The binder covers a face of its target, a cold-shock domain (CSD) protein, where strands with exposed aromatic side chains meet a short helix and loops rich in charged residues. The binder is an antibody Fv with a heavy and a light chain, each numbered sequentially rather than by an antibody scheme. All structures and binding outcomes here are computed, not measured.

Target sequence: MARTEGTVKWFNDEKGYGFITPDDGSPDLFVHFRAINGSGFKALKEGQRVEFEIEGGTKGPQATNVTPI

Starting binder: VH: QVQLVQSGGGVVQPRRSLRLSCAASGFTFSDYDMHWVRQAPGKGLEWVAVIEYNGSRKYYADSVKGRFTVSRDNSKNTLYLQMNSLRAEDTSVYYCARVRGGGGYGPDDYDALETWGQGTLVTVSS VL: QPVLTQPPSASGSPGQRVTISCSGSSSNKGLLEINWYQQLPGTAPKLLIYSNNKRPSGVPDRFSGSKSGTSASLAISGLQSEDEAVYYCAAADMSSDIWIVFGGGTKLTVL

Co-folded model of the target and the binder:
Amino acid sequence: MARTEGTVKWFNDEKGYGFITPDDGSPDLFVHFRAINGSGFKALKEGQRVEFEIEGGTKGPQATNVTPI
Amino acid sequence: QVQLVQSGGGVVQPRRSLRLSCAASGFTFSDYDMHWVRQAPGKGLEWVAVIEYNGSRKYYADSVKGRFTVSRDNSKNTLYLQMNSLRAEDTSVYYCARVRGGGGYGPDDYDALETWGQGTLVTVSS
Amino acid sequence: QPVLTQPPSASGSPGQRVTISCSGSSSNKGLLEINWYQQLPGTAPKLLIYSNNKRPSGVPDRFSGSKSGTSASLAISGLQSEDEAVYYCAAADMSSDIWIVFGGGTKLTVL
Repeated sequence: MARTEGTVKWFNDEKGYGFITPDDGSPDLFVHFRAINGSGFKALKEGQRVEFEIEGGTKGPQATNVTPI
Repeated sequence: QVQLVQSGGGVVQPRRSLRLSCAASGFTFSDYDMHWVRQAPGKGLEWVAVIEYNGSRKYYADSVKGRFTVSRDNSKNTLYLQMNSLRAEDTSVYYCARVRGGGGYGPDDYDALETWGQGTLVTVSS
Repeated sequence: QPVLTQPPSASGSPGQRVTISCSGSSSNKGLLEINWYQQLPGTAPKLLIYSNNKRPSGVPDRFSGSKSGTSASLAISGLQSEDEAVYYCAAADMSSDIWIVFGGGTKLTVL
């Protein structure tokens, strides 16, 4: 249940995904709009600070449980 | 060959329960998110539920939230839909479906449902 | 709630080209990529087009899709009698908790 912090590198509102740069220097991490906590229009902005978990899987690592901070 | 074979439908009275099953073969079941989609007689398609590849997250349409539970047993390659408190408006053919891409989110295949089961009719009548 | 609107019916003669529209409302700013499904009478839906314009293996190239803004179109060229089916568009929307929004379906009749 470890939470990581990072900064949104970019987010594409037309495709519903983007990338987060983790604070610890690890590689940029994929984020899908459905992994963003909240209701309504779920999008991120370049430079936005976020807290998240890293989930591995069949498609490689991605950010989950993403909350703006 | 990728295949989804459904079972468990039938005629039930309102406020009763029914469990649908969807047996998967020809692919690594635990790699894929799975969906339920229903179709009332003579009507269009309606998304019902999704369960992620590892079973950790589940999501429901508002019309079934609190009454239906999606689950999976990856050791048996089987997807389930537990339908409680059934109503007449739940009468539909229920399809299970597998996403085109693997489980988890990715830049492709967002919710494209590539493989479908044959459908199971559930009729809720007094 | 996001809505995808399709004409309820369409028709064409063998060999002709037919298009089926799929429109989001002007308030569907979060509408994502469009998938298309074909449902032959008495059968399960089949994925026909994904990501607006891509065909799964086994789908003939006479089926094509496009999207511009909140409007999408499925084109069927060289129409054949076996194309008589109901066609559904579908998409996710970033502003909705509904995982997949389906259009109402278009019944294509081959004359």

Each variant is compared with the baseline, the best design so far. Binder residues are marked heavy or light, and all others belong to the target.

Does heavy D111Q with light L32F/S95L give better predicted affinity than the starting baseline? No, far poorer. In the baseline, heavy D111 forms a salt bridge with R34, light L32 lies against K15, G16 and F33, and light S95 touches F41. The variant cannot be placed reliably on the target, so its contacts are unknown. Losing the charge opposite R34 is one plausible cause.

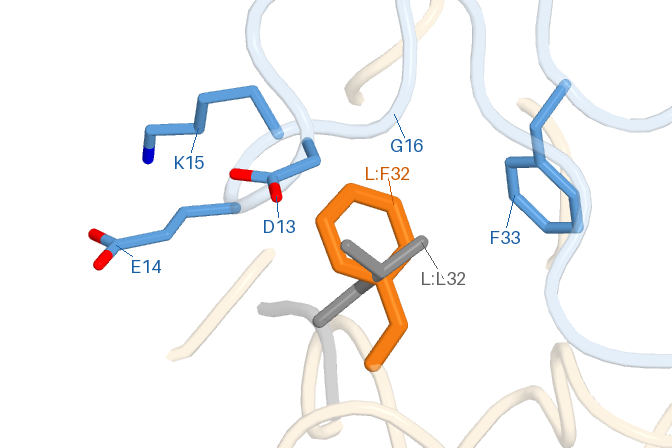
Light L32F near target D13, E14, K15, G16 and F33, with the old side chain gray, the new one orange and target residues blue. Only one of the repeated predictions is pictured each time, with dashes for its possible hydrogen bonds; a bond that most other predictions lack is treated as absent in the text.

True or false: with heavy G103R and light E33A, the binder is predicted to bind less well than the baseline. True. Heavy R103, in CDR-H3, keeps a backbone hydrogen bond to T58 and adds a salt bridge with E55, but heavy R57 loses its own bridge to E55. Light A33 cannot pair with K15 as glutamate does, so the net loss of a salt bridge may explain the result.

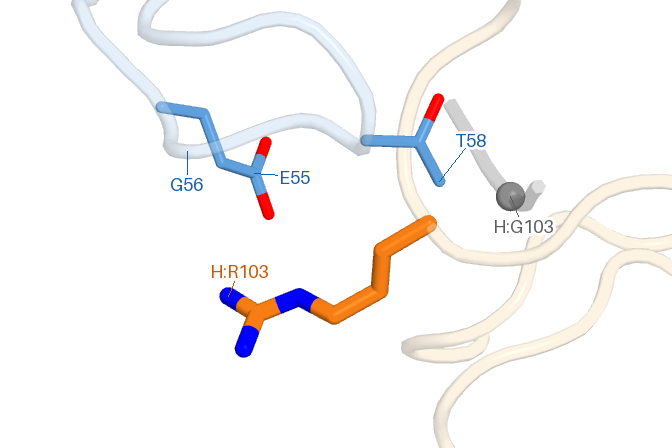
Heavy G103R near target E55, G56 and T58.

Could heavy R100L/G103R give a tighter predicted hold? No, a looser one. Heavy position 100 has no lasting contact either way. This time heavy R103 only grazes the stretch from E55 to T58, without glycine's hydrogen bond, and heavy Y105 leaves H32 and gains K59. The loop seems to sit less favorably.

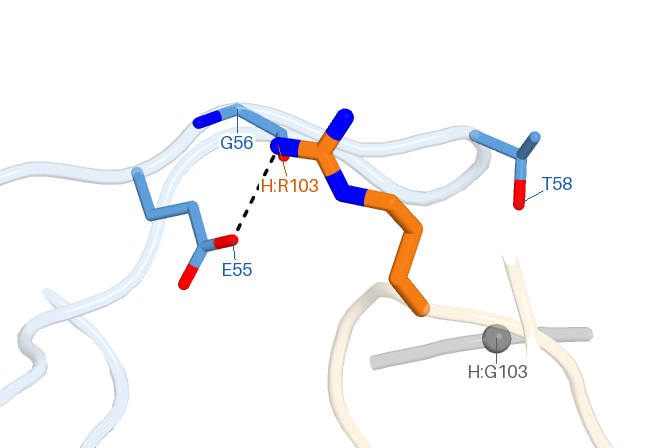
Heavy G103R beside target E55, G56 and T58.

Does heavy V99G/R100L with light I98E disrupt the predicted association? No, it promotes it, and all three swaps enter the baseline. Neither heavy position has a lasting contact before or after, and light position 98 merely loses a faint touch on R34, so contacts do not explain the gain. Removing a positive charge and adding a negative one might suit a surface bearing K15, R34 and K59.

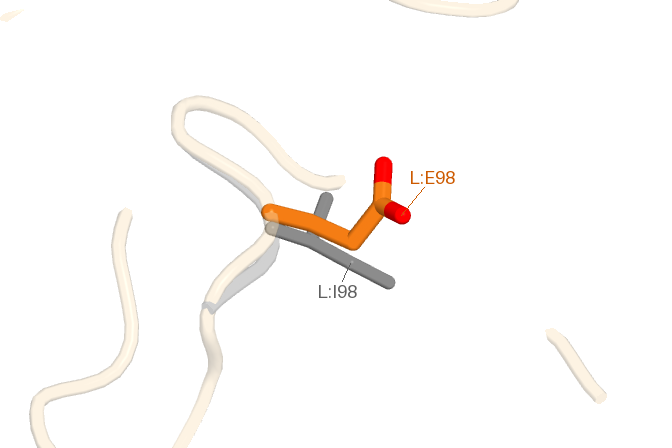
Light I98E, with no target residue close enough to draw.

Does heavy Y53H/P107Y with light W99P improve predicted affinity? No, it is far poorer. Heavy H53 keeps tyrosine's hydrogen bond to the G56 backbone but not the one to E55. Heavy Y107 extends proline's contact with Y17 and F30 to F19 and K59. Light W99 packs against R34 and bonds to it through its backbone, whereas proline hardly reaches it. The wider aromatic contact apparently cannot offset the losses.

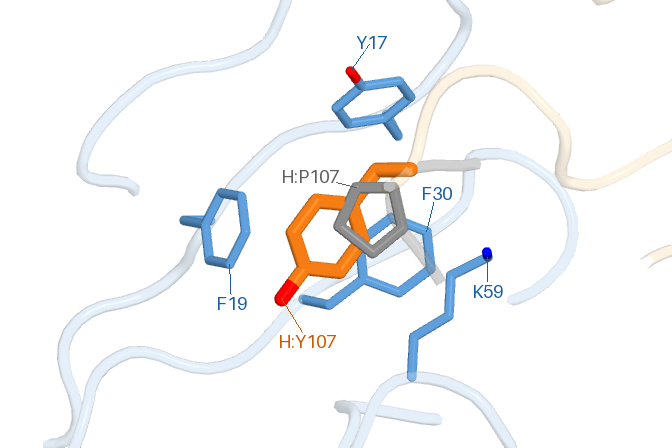
Heavy P107Y among target Y17, F19, F30 and K59.

True or false: with heavy P107S and light L32F, predicted binding falls below the baseline. True. Serine keeps Y17 but loses F30, and phenylalanine stays along E14 to G16 but loses F33. The salt bridge from light E33 to K15 also goes. Covering less of the target's aromatic surface may be costly.

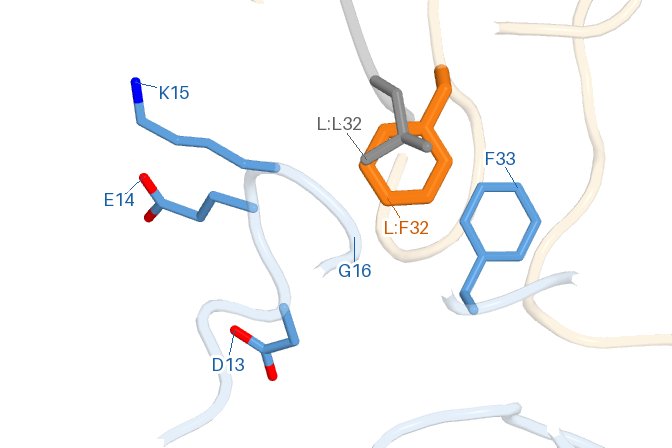
Light L32F near target D13, E14, K15, G16 and F33.

Could heavy R57M with light L32P/S95N tighten the modelled hold? No, it loosens it. Uncharged methionine gives up the salt bridge from CDR-H2 to E55, and proline retains only K15 of leucine's four neighbors. Light N95 still touches F41. Heavy Y110 gains contacts with K15 and F33, seemingly too little to compensate.

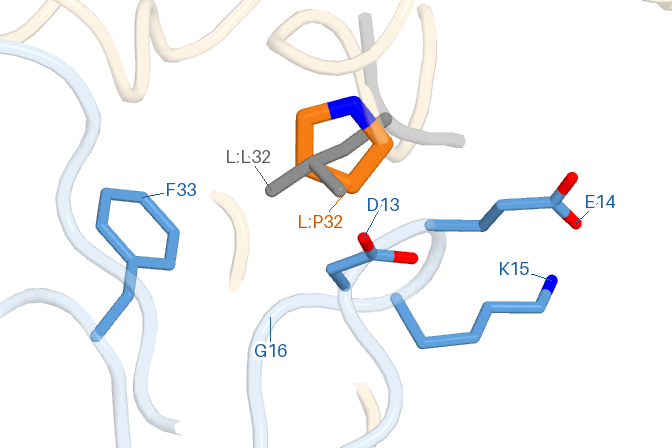
Light L32P near target D13, E14, K15, G16 and F33.

Does heavy G103E/G104N disrupt the modelled association? Yes, it does. These glycines make backbone hydrogen bonds to T58 and K59, and both bonds vanish, as does the one from heavy G102 to K59. Heavy Y105 also leaves H32 and R34. The new side chains may reshape the loop, and glutamate is an unlikely partner for a region bearing E55.

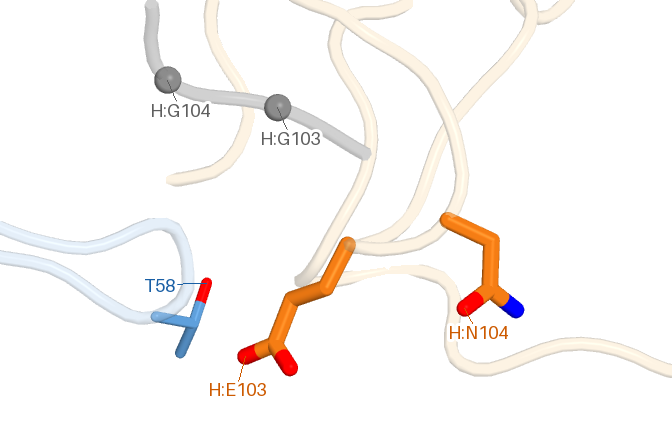
Heavy G103E/G104N near target T58, with the old binder laid onto the new pose.

Does heavy N54D with light W99P raise predicted affinity? No, it is far poorer. Aspartate puts a negative charge close to E55, which asparagine only brushes. Proline again gives up the packing and hydrogen bond at R34. Two large losses now share light W99P, which suggests that the tryptophan matters, though repulsion may contribute here.

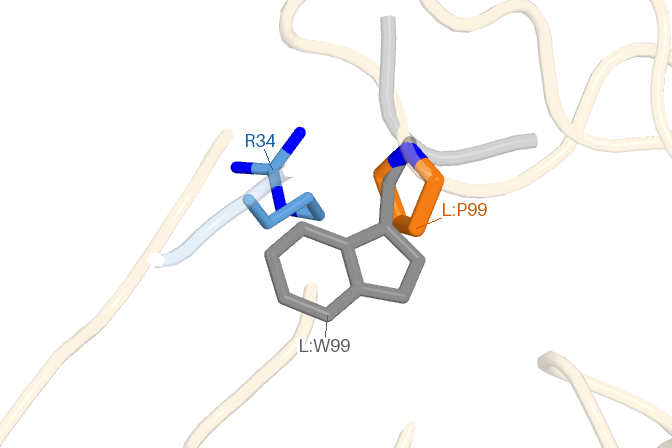
Light W99P beside target R34.

True or false: with heavy G101S and light S95T, the binder is expected to bind less well. False; predicted binding is about the same, and the baseline stays. Heavy position 101 still only skims K59, and threonine rests against F41 as serine does. These small changes appear to be tolerated.

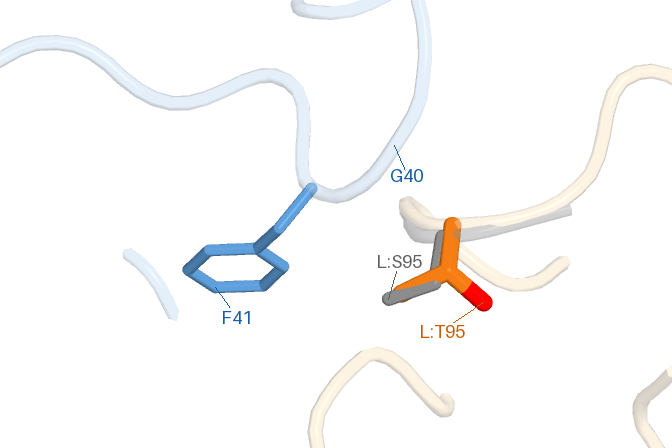
Light S95T beside target G40 and F41.

Could heavy G104F/P107T/D109H give a tighter predicted hold? No, a looser one. Phenylalanine packs against K59 in place of glycine's hydrogen bond, threonine trades packing on Y17 and F30 for a backbone bond to Y17, and histidine loses aspartate's faint contacts with H32 and K59. Heavy G102 and G103 lose their bonds too, again suggesting that this loop depends on heavy G104.

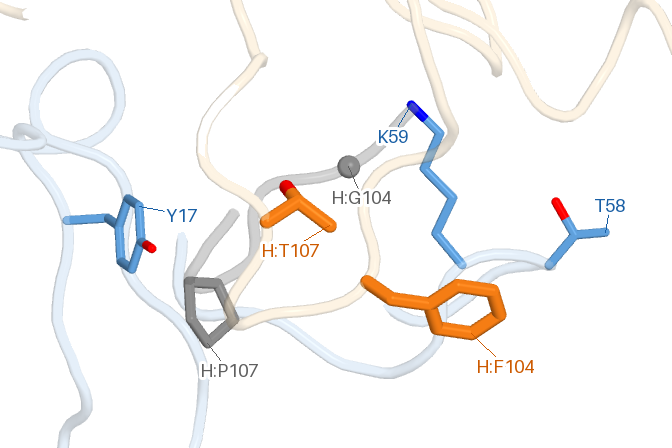
Heavy G104F/P107T near target Y17, T58 and K59, with the old binder laid onto the new pose.

Does heavy D31G/Y53W/Y105W disrupt the predicted association? No, it is essentially unaffected, and the baseline stays. Heavy position 31 loses T58, and position 53 loses its hydrogen bonds to E55 and G56. Heavy W105 touches fewer residues than tyrosine but keeps the packing on H32 and R34 and the backbone bond to Q62. Those may be the contacts that count, with the others more dispensable.

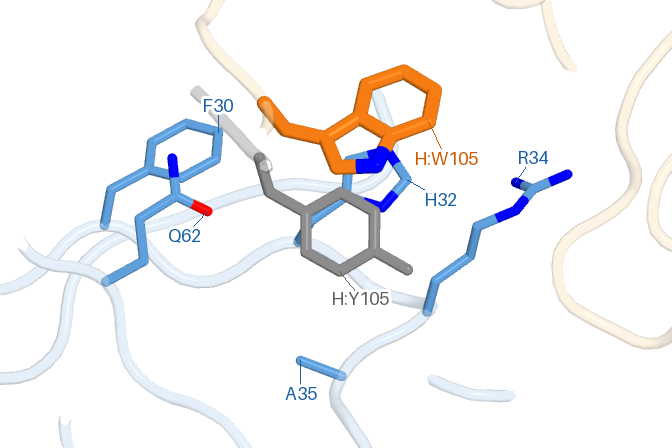
Heavy Y105W among target F30, H32, R34, A35 and Q62.

Does heavy D31N with light K29Y/S95T give better predicted affinity? No, poorer. Heavy position 31 still touches T58, light position 29 still grazes F41, and light position 95 still rests against it. The contacts offer no explanation, although the earlier tolerance of light S95T points toward the other swaps.

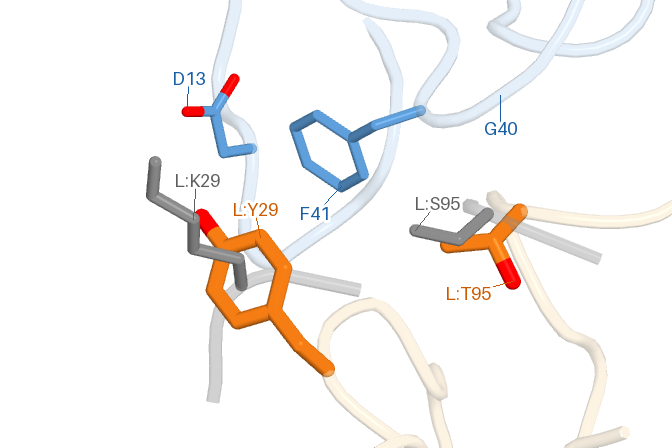
Light S95T and K29Y near target D13, G40 and F41.

True or false: with heavy G103R and light P56A, predicted binding falls below the baseline. False; it improves, and both swaps are carried forward. Heavy R103 keeps the backbone bond to T58, packs against G57 and takes over the E55 salt bridge from heavy R57, which now hydrogen-bonds to N37 and the R34 backbone. Light position 56 has no lasting contact either way. Unlike the earlier arginine variants, this one both keeps light E33 and forms the E55 bridge, so the arginine's value seems to depend on context.

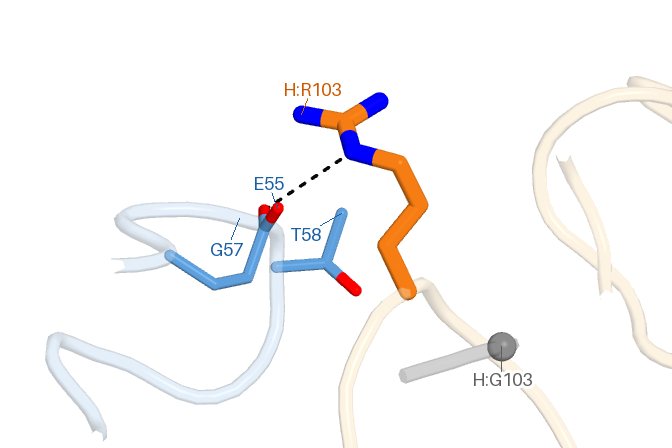
Heavy G103R near target E55, G57 and T58, with the old binder laid onto the new pose.

Could heavy Y105H with light W99T tighten the predicted hold? No, it becomes far looser. In the baseline, both aromatic residues pack against R34, and heavy Y105 also covers H32. The variant has no dependable pose, but shrinking both side chains plausibly strips R34 of the broad rings that suit an arginine.

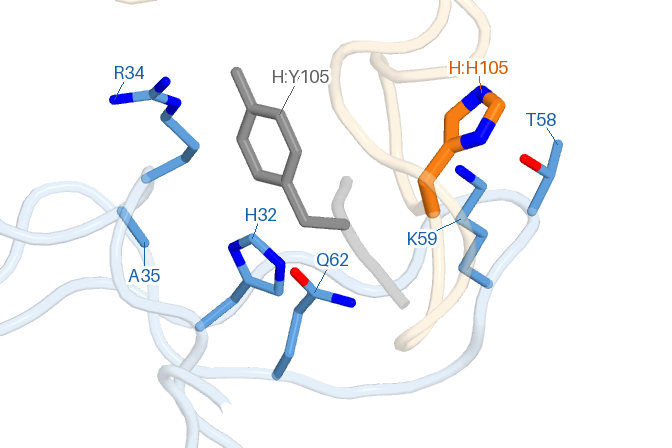
Heavy Y105H near target H32, R34, A35 and Q62, with the variant laid onto the earlier design's pose.

Does heavy R57K with light L32F disrupt the predicted association? No, it promotes it, and both swaps join the baseline. Lysine keeps the hydrogen bond to N37 and adds one to N65, giving up R34 and A35. Light F32 loses leucine's contact with F33, while heavy L100 gains a backbone bond to K59. Since light L32F also appears in two losing variants, the lysine is the likelier contributor, though neither swap is tested alone.

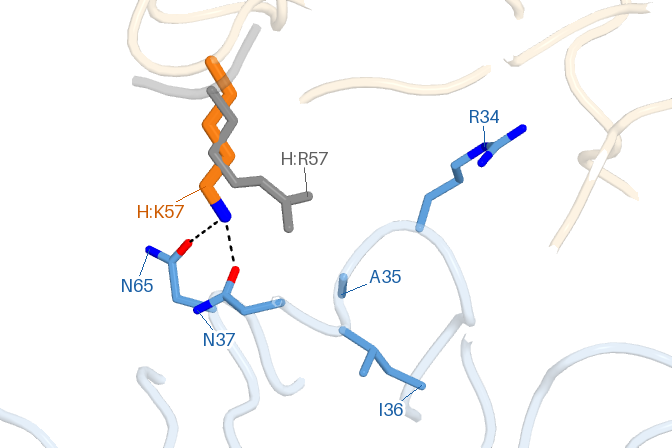
Heavy R57K near target R34, A35, I36, N37 and N65.

Does heavy Y53R/R103Y with light W99Q give better predicted affinity? No, far poorer. The swaps replace both hydrogen-bonding and charged partners of E55, at heavy positions 53 and 103, along with the tryptophan against R34. No trustworthy pose emerges, so the loss cannot be assigned to any one of them.

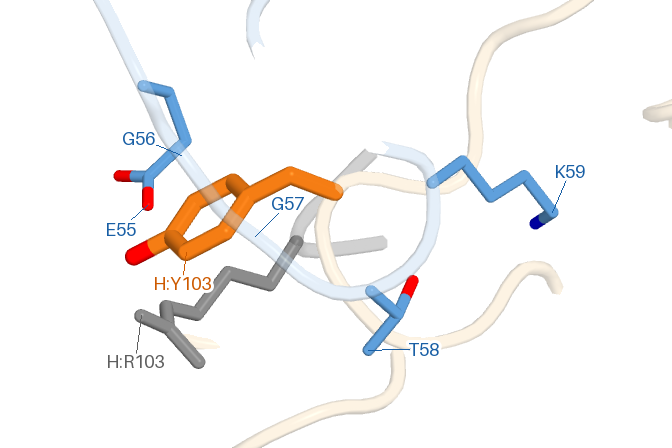
Heavy R103Y near target E55, G57, T58 and K59, with the variant laid onto the earlier design's pose.

The best design carries heavy R57K/V99G/R100L/G103R and light L32F/P56A/I98E. It is predicted to bind far better than the starting binder, with a confidently modelled interface.

Final binder: VH: QVQLVQSGGGVVQPRRSLRLSCAASGFTFSDYDMHWVRQAPGKGLEWVAVIEYNGSKKYYADSVKGRFTVSRDNSKNTLYLQMNSLRAEDTSVYYCARGLGGRGYGPDDYDALETWGQGTLVTVSS VL: QPVLTQPPSASGSPGQRVTISCSGSSSNKGLFEINWYQQLPGTAPKLLIYSNNKRASGVPDRFSGSKSGTSASLAISGLQSEDEAVYYCAAADMSSDEWIVFGGGTKLTVL

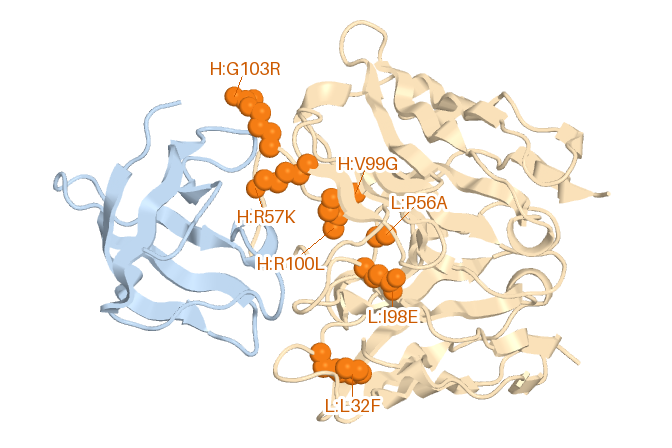
The whole final complex, with the target pale blue, the binder pale orange and side chains that differ from the start as orange spheres.

The predictions favor a binder that surrounds R34 with large aromatic side chains and a negative charge: light W99, tyrosine or tryptophan at heavy 105, and heavy D111. Every variant replacing light W99 fares far worse, though always alongside other swaps. Light E33 supplies an acid for K15, heavy P107 packs against Y17, and light M94, never varied, lies among F11, F33 and F41.

On the loop from E55 to K59, the predictions favor backbone hydrogen bonds from CDR-H3, glycine at heavy 104 and, in the right context, arginine at heavy 103 to pair with E55. Lysine at heavy 57 can then reach N37 and N65, while serine or threonine suffices at light 95. The changes to avoid are added acids near E55, loss of the charged partners of K15 and R34, and smaller side chains in place of the rings around R34.